The surface this nanobody covers is mostly helical, with leucine, proline and alanine side chains set among glutamines and basic residues. It belongs to an RNA polymerase sigma-70 region 2 domain-containing protein from Telmatocola sphagniphila.

Target sequence: MLIPMTVPVSIPVLSLEARQQAFVTILPLLETKARFALRDLASPHDREDAVAEVVALAWEHFRQSRPLPASRFIQQIPLFIATVRQRLSSCPV

Starting nanobody: QVQLQESGGGLVQAGGSLRLSCAASGSDISDLSTTWYRQAPGKQREWVATMNDEGKKVYASSVEGRFTLSRDNAKNTVYLQMNSLKPEDTAVYYCNLMEGIDEYWGQGTQVTVSS

Predicted starting complex, target first:
């Protein structure tokens, strides 16, 4: 019977389920920062759509990337928000 | 307390260039995310560009290819190089600094582009 504490020193890449659980713990902060940063959008409907896009973009990064501590992920939130803003500025409709 | 001062605005002919500065004190800009906004008279404030703490940059489509973000960590200053200026770029430009969840604003610098 393998004891969990005998797992190799290096921690392997997190499973999808573990990444989902970690993402859920940071989601309130992500949404709070995104909603705050995007409050300059005139339409509340457009603002909520943009926040949803930020969350989706952050999840794609979080799902595919090597494991990150929460503090380093927080540093990337402004870039995710800016990426969504760029998409909005490129779409005239 | 983090403070910042924008400078470098002024009057310039269309097609000309200006470089805006956002000088910070009270924290290192290498730990900050920097965003430029602009606001023309009678219009909503418009996002222009963002640079994160790692130096990755994203620009609004209206300025991409003409504006460039950079920074000088030794001077604790972020720059917005504005080339090929158009009358539609006329606005007050604001620097926004974020350290984690804390946000700081300058008072703005006027850019006027005449035809």
């Amino acid at each position: 019977m393998l004891i969990p504490m005998t797992v190799p020193v290096s921690i392997p890449v997190l499973s999808l389920e573990a990444r989902q659980q970690a993402f859920v713990t940071i989601l309130p902060l992500l949404e709070t920062k995104a909603r705050f940063a995007l409050r300059d959008l005139a339409s509340p409907h457009d603002r909520e759509d943009a926040v949803a896009e930020v969350v989706a973009l952050a999840w794609e990064h979080f799902r595919q990337s090597r494991p990150l501590p929460a503090s380093r992920f927080i540093q990337q939130i402004p870039l995710f928000i800016a990426t969504v803003r760029q998409r909005l500025s490129s779409c005239p409709v | 307390q983090v403070q910042l001062q924008e400078s470098g605005g002024g009057l310039v002919q269309a097609g000309g260039s200006l470089r805006l500065s956002c000088a910070a004190s009270g924290s290192d800009i290498s730990d900050l995310s920097t965003t430029w906004y602009r606001q023309a008279p009678g219009k909503q404030r418009e996002w222009v560009a963002t640079m994160n703490d790692e130096g990755k940059k994203v620009y609004a489509s209206s300025v991409e290819g003409r504006f460039t973000l950079s920074r000088d960590n030794a001077k604790n200053t972020v720059y917005l190089q504005m080339n090929s200026l158009k009358p539609e770029d006329t606005a007050v430009y604001y620097c926004n600094l974020m350290e984690g969840i804390d946000e700081y604003w300058g008072q703005g610098t006027q850019v006027t582009v005449s035809s």

All structures and binding outcomes here are computed, with no experiment behind them. Numbering runs sequentially along each chain, not by an antibody scheme. Each design is made from and compared with the working design, the best so far.

Problem. Binder N52 and K56, in CDR2, both rest against target L79. What follows from N52Y with K56W?

Solution. Predicted binding is far weaker, and no reliable pose emerges. Two large rings may crowd the target helix, though either substitution could be responsible.

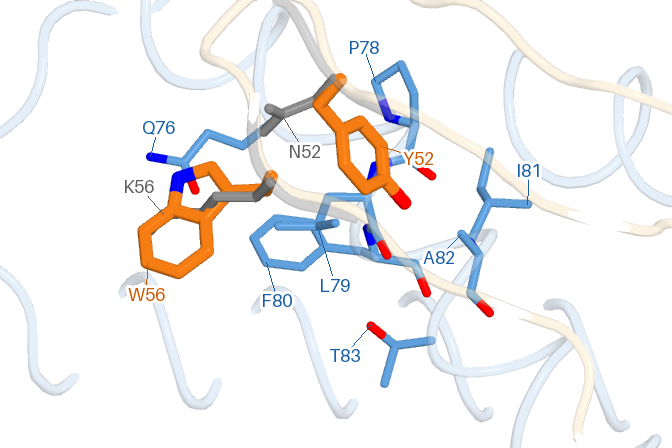
N52Y and K56W overlaid on the earlier pose near target L79, with old side chains gray, new ones orange and target residues blue. Only one of the repeated predictions is pictured each time, with dashes for its possible hydrogen bonds; the text goes by what most predictions agree on, which may be fewer bonds.

Problem. Binder M98, in CDR3, touches target K33. What does M98F do?

Solution. Predicted binding is essentially unchanged, so the starting design stays. F98 additionally reaches target I74 and P78 and makes a backbone hydrogen bond to Q75, but these contacts bring no clear gain.

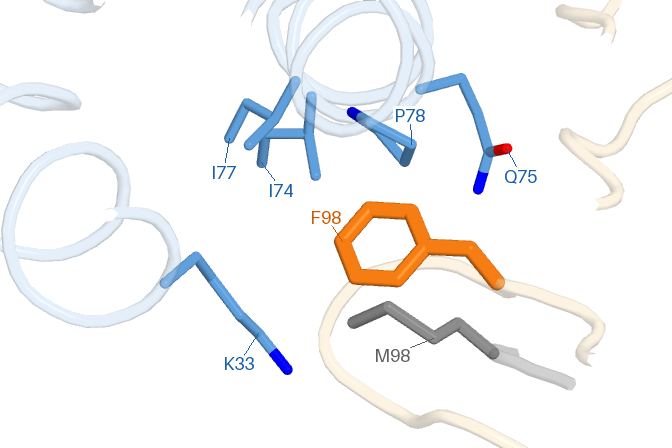
M98F among target K33, I74, Q75 and P78.

Problem. In CDR2, binder T50 touches target A82, while G55 has no lasting contact. How does T50M with G55E fare?

Solution. Predicted binding is stronger, and both substitutions enter the working design. M50 spans target L79 and A82, while binder E55 finds no steady partner. Wider hydrophobic coverage may help, but neither substitution is tested alone.

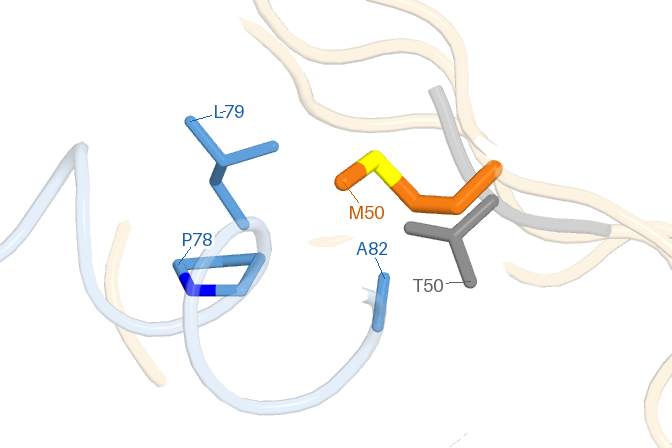
T50M beside target P78, L79 and A82.

Problem. Binder M98 now touches target K33 and P78. Binder I101 touches target L29 and K33, with a backbone hydrogen bond to the latter. What comes of M98F with I101P?

Solution. The pair improves predicted binding and is carried forward. F98 meets target K33, I74, Q75 and P78, with a backbone hydrogen bond to Q75. P101 keeps the L29 contact and the bond to K33. Proline may stiffen CDR3 around the ring, but its share is uncertain, since M98F alone was tried in a different background.

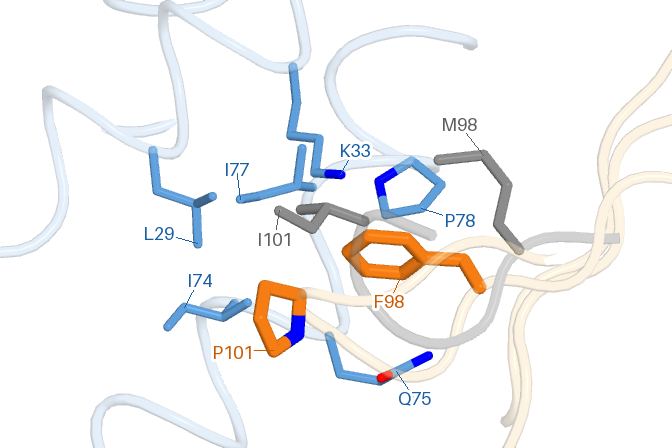
M98F and I101P with target L29, K33, I74, Q75 and P78.

Problem. Binder D31, in CDR1, grazes target Q75, while F98 meets target K33, I74, Q75 and P78. What happens with D31L and F98L?

Solution. Predicted binding is reduced. L98 no longer packs against K33 or Q75, and binder G100 loses its backbone hydrogen bond to Q75. Leucine may fill this space less well than a flat ring, though D31L could contribute.

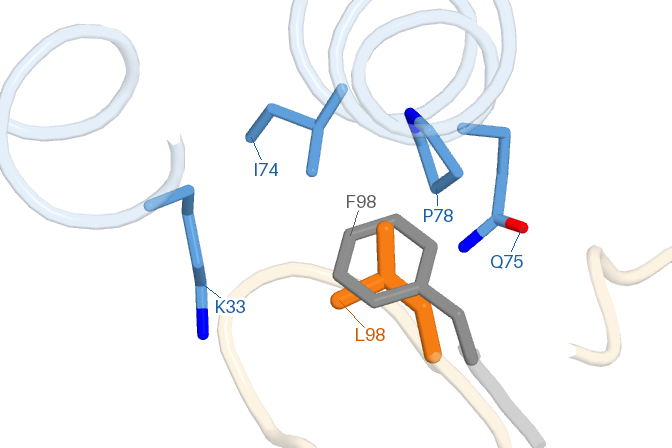
F98L among target K33, I74, Q75 and P78.

Problem. Binder M50 covers target P78, L79 and A82, and binder K56 touches L79. How does M50T with K56Q compare?

Solution. Predicted binding holds about level, and the pair is not kept. Both new residues reach the same partners as the old ones, which suggests that methionine is not essential here.

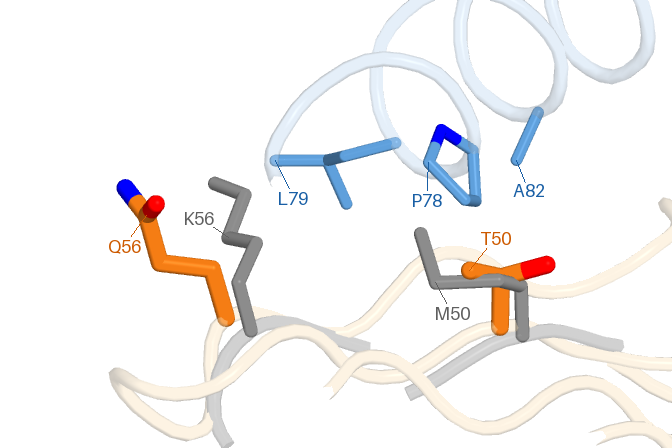
M50T and K56Q beside target P78, L79 and A82.

Problem. Binder L32, in CDR1, brushes target Q75, and binder N52 hydrogen-bonds to target Q76. What do L32G and N52S do together?

Solution. They leave predicted binding about the same and are not adopted. G32 still only skims Q75, and S52 loses the bond. A new hydrogen bond from binder Q44 to target R39 may compensate.

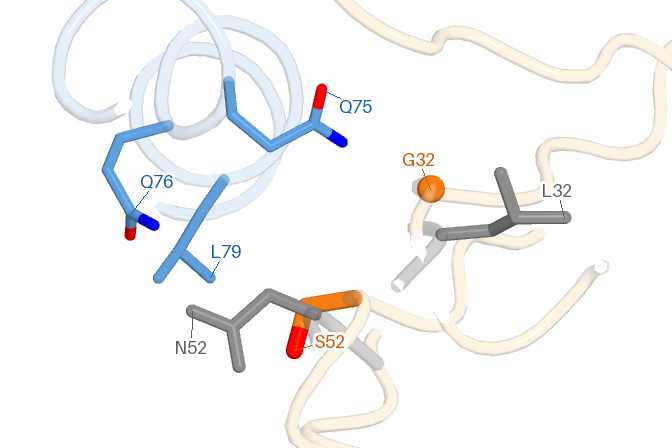
N52S and L32G near target Q75, Q76 and L79.

Problem. Binder D53, in CDR2, forms a salt bridge with target R72 and a hydrogen bond to Q76. Binder F98 sits among target K33, I74, Q75 and P78. What results from D53H with F98M?

Solution. Predicted binding is much weaker. H53 rests on target Q75 without either polar link, and M98 retains only K33 and P78. The lost charge pair probably matters, but its cost cannot be separated from that of the ring.

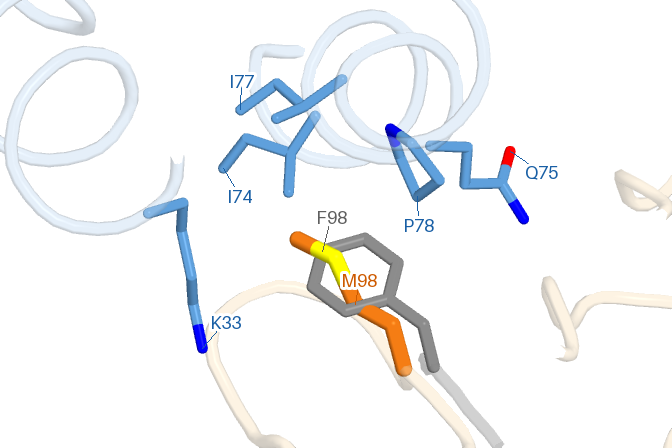
F98M among target K33, I74, Q75 and P78.

Problem. In CDR1, binder D31 grazes target Q75 and binder S33 lies against target P78. What about D31S with S33R?

Solution. Predicted binding is sharply reduced, and the nanobody cannot be placed with confidence. Arginine may be too long for the space beside P78, although D31S is not cleared of blame.

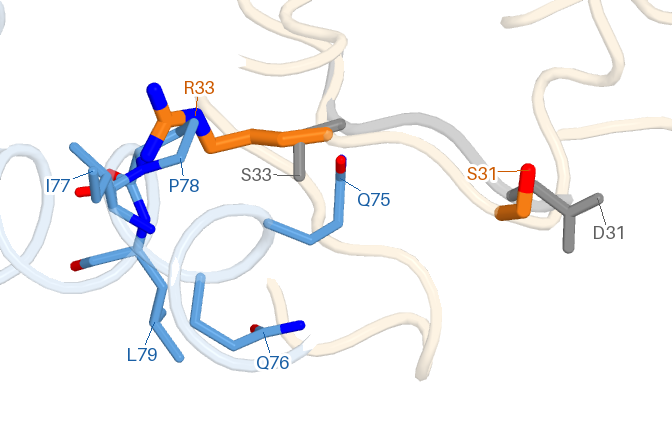
S33R and D31S overlaid on the earlier pose near target Q75 and P78.

Problem. Binder E99 has only a glancing contact with target Q75. Binder P101 touches target L29 and makes a backbone hydrogen bond to K33. How does E99Y with P101G fare?

Solution. Predicted binding is about unchanged, and the working design stands. Y99 remains peripheral, while G101 gives up L29 but keeps the bond. Proline's rigidity therefore seems dispensable in this pairing.

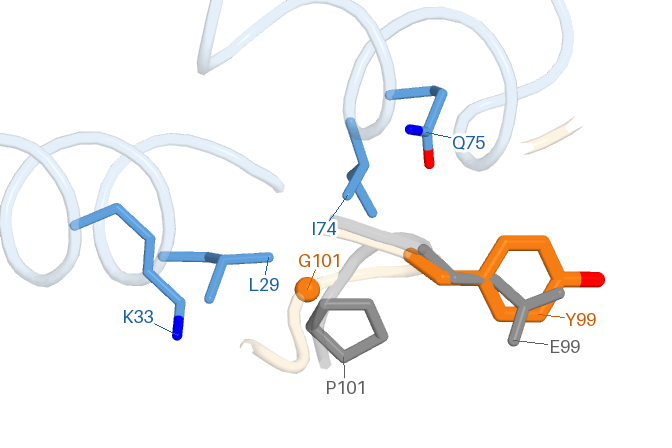
P101G and E99Y near target L29, K33 and Q75.

Problem. Binder L32 lightly brushes target Q75. What does L32Y do alone?

Solution. Predicted binding is improved, and Y32 joins the working design. Tyrosine packs against Q75, plausibly because its broad face suits glutamine's flat amide. Binder F98 also trades target I74 for I77, and binder R45 is no longer close to the like-charged target R39, which may help.

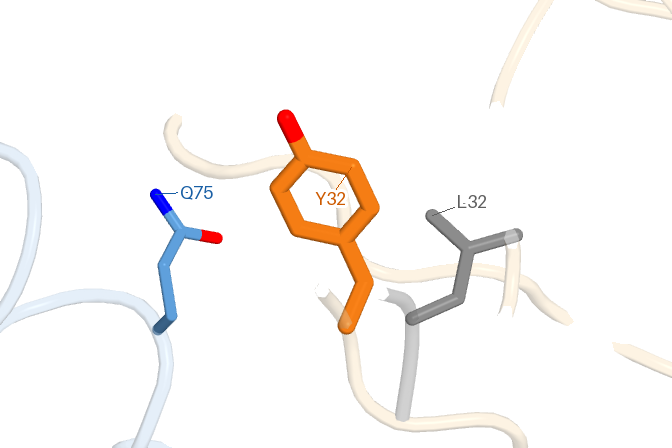
L32Y beside target Q75.

Problem. Binder N52 hydrogen-bonds to target Q76, and binder P101 engages target L29 and K33. What follows from N52D with P101R?

Solution. Far weaker binding is predicted, with no dependable pose. Arginine near K33 could bring repulsion or crowding, while aspartate lacks asparagine's ability to donate a side-chain hydrogen bond. Either might matter.

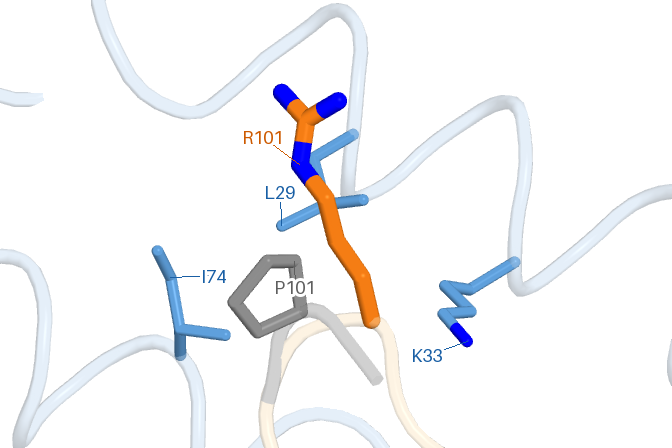
P101R near target L29, K33 and I74.

Problem. Binder D53 links to target R72 and Q76, and binder P101 to target L29 and K33. What happens with D53V and P101Y?

Solution. Predicted binding is greatly reduced. V53 has no steady partner, and Y101 merely skims target T32, K33 and F36. Binder Y32 and F98 also stop packing against target Q75, so the disturbance appears to spread beyond the two sites.

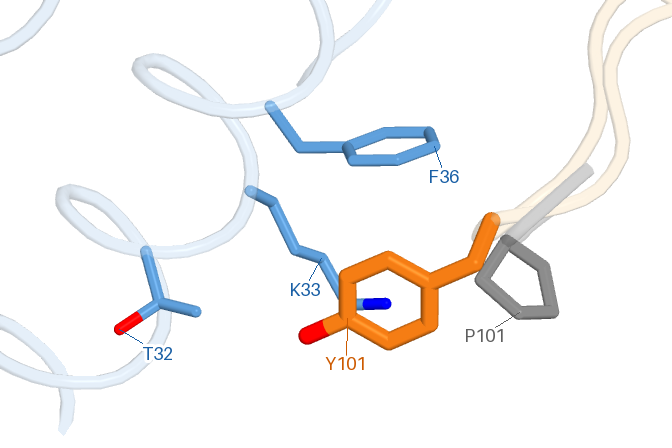
P101Y near target T32, K33 and F36, with the old binder laid onto the new pose.

Problem. Binder E103, in CDR3, forms a salt bridge with target K33. What is the effect of E103G?

Solution. This single substitution makes predicted binding far weaker. Glycine has no lasting target contact, and binder G100 loses its bond to target Q75. The missing charge is the likely cause, perhaps compounded by a looser loop.

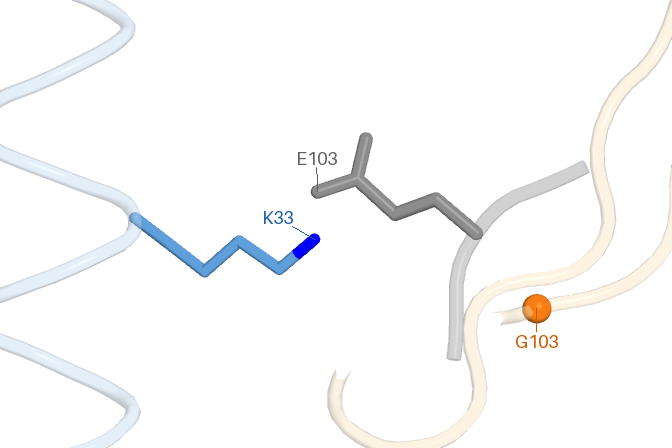
E103G beside target K33.

Problem. Binder S33 touches target P78 and hydrogen-bonds to the backbone of Q75. Binder G100 bonds to Q75 through its own backbone. How does S33F with G100H compare?

Solution. Predicted binding is much reduced, and no trustworthy pose remains. Both small residues approach the helix closely, so a ring at either position may not fit.

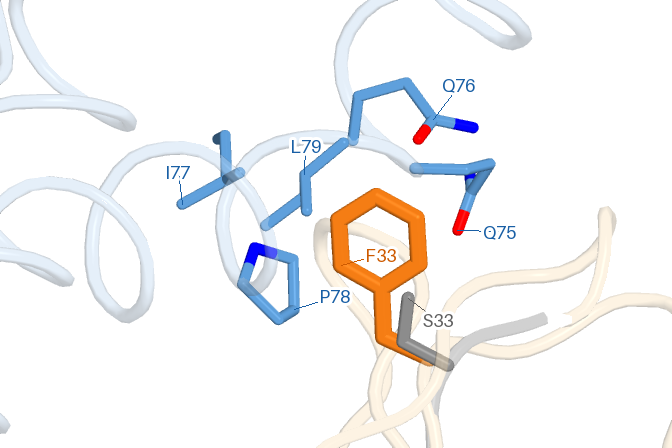
S33F overlaid on the earlier pose near target Q75, Q76 and P78.

Problem. Binder T35, in CDR1, just reaches target P78. What does T35V do?

Solution. Predicted binding is far weaker, with the pose left uncertain. The contacts do not explain this. Valine swaps a hydroxyl for a methyl, so a polar interaction within the nanobody might be lost.

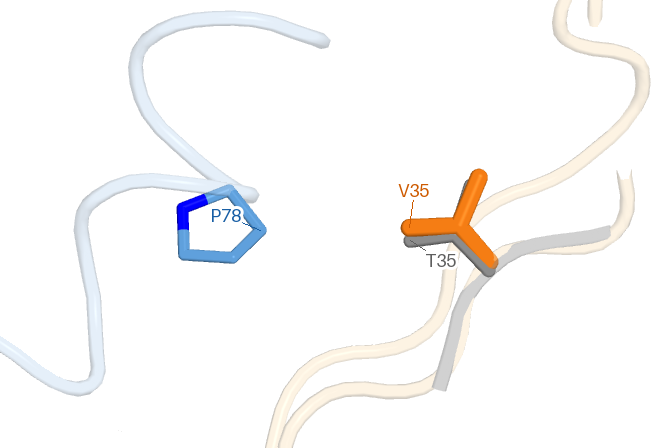
T35V overlaid on the earlier pose beside target P78.

Problem. Binder F98 lies against target K33, Q75, I77 and P78. What comes of F98I alone?

Solution. It greatly weakens predicted binding. I98 holds no steady contact, the pose shifts, and binder Y32, M50 and N52 lose contacts too. A shorter, branched side chain apparently cannot bridge these target residues as the ring does.

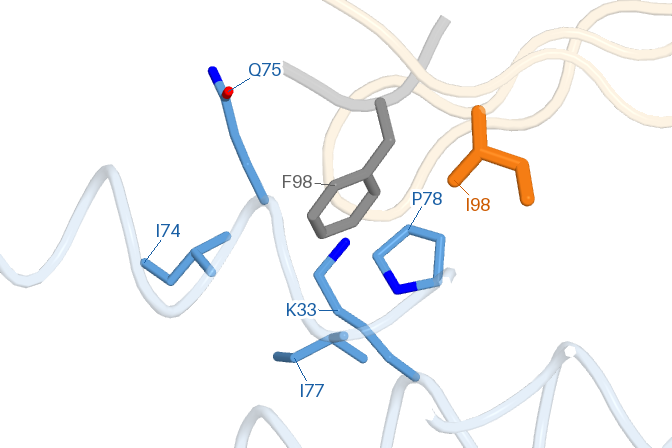
F98I near target K33, Q75, I77 and P78.

Problem. Binder G100 makes a backbone hydrogen bond to target Q75, and binder P101 engages target L29 and K33. What results from G100N with P101I?

Solution. Predicted binding is weaker. I101 preserves proline's contacts, while N100 bonds to Q75 through its side chain instead. Glycine may permit a better loop shape, though the two substitutions are not separated.

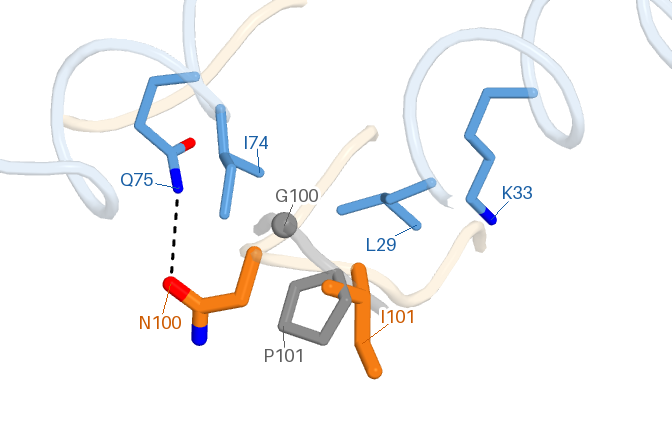
P101I and G100N near target L29, K33 and Q75.

The best design overall carries L32Y, T50M, G55E, M98F and I101P, and its predicted binding is far stronger than that of the start.

Final sequence: QVQLQESGGGLVQAGGSLRLSCAASGSDISDYSTTWYRQAPGKQREWVAMMNDEEKKVYASSVEGRFTLSRDNAKNTVYLQMNSLKPEDTAVYYCNLFEGPDEYWGQGTQVTVSS

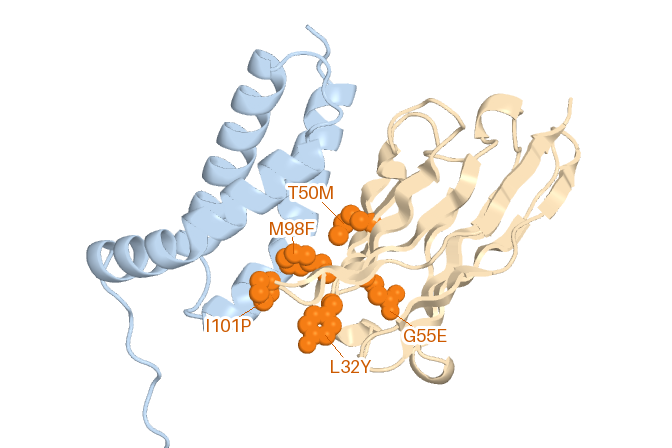
The whole final complex, with the target pale blue, the binder pale orange and side chains that differ from the start as orange spheres.

The predictions favor a binder that packs around target Q75 and P78 and offers acids to the basic residues nearby. Single substitutions give the clearest evidence: binder F98 supplies a ring between target K33 and P78, binder Y32 supplies another against Q75, and binder E103 pairs with K33. Threonine is also preferred to valine at binder position 35, for unclear reasons.

Paired substitutions suggest keeping binder D53 opposite target R72 and Q76, and small residues at binder positions 33 and 100. Binder W47, M50, K56 and V58 cover the target helix from P78 to Q86. There is some latitude: in the pairings tried, position 50 accepts methionine or threonine, and position 101 accepts proline or glycine, both of which keep the backbone bond to target K33.

The predictions disfavor removing the acids at binder positions 53 and 103 or replacing the ring at 98 with an aliphatic chain. With less certainty, they also argue against bulk at 33, large rings at 52 and 56 together, and arginine or tyrosine at 101.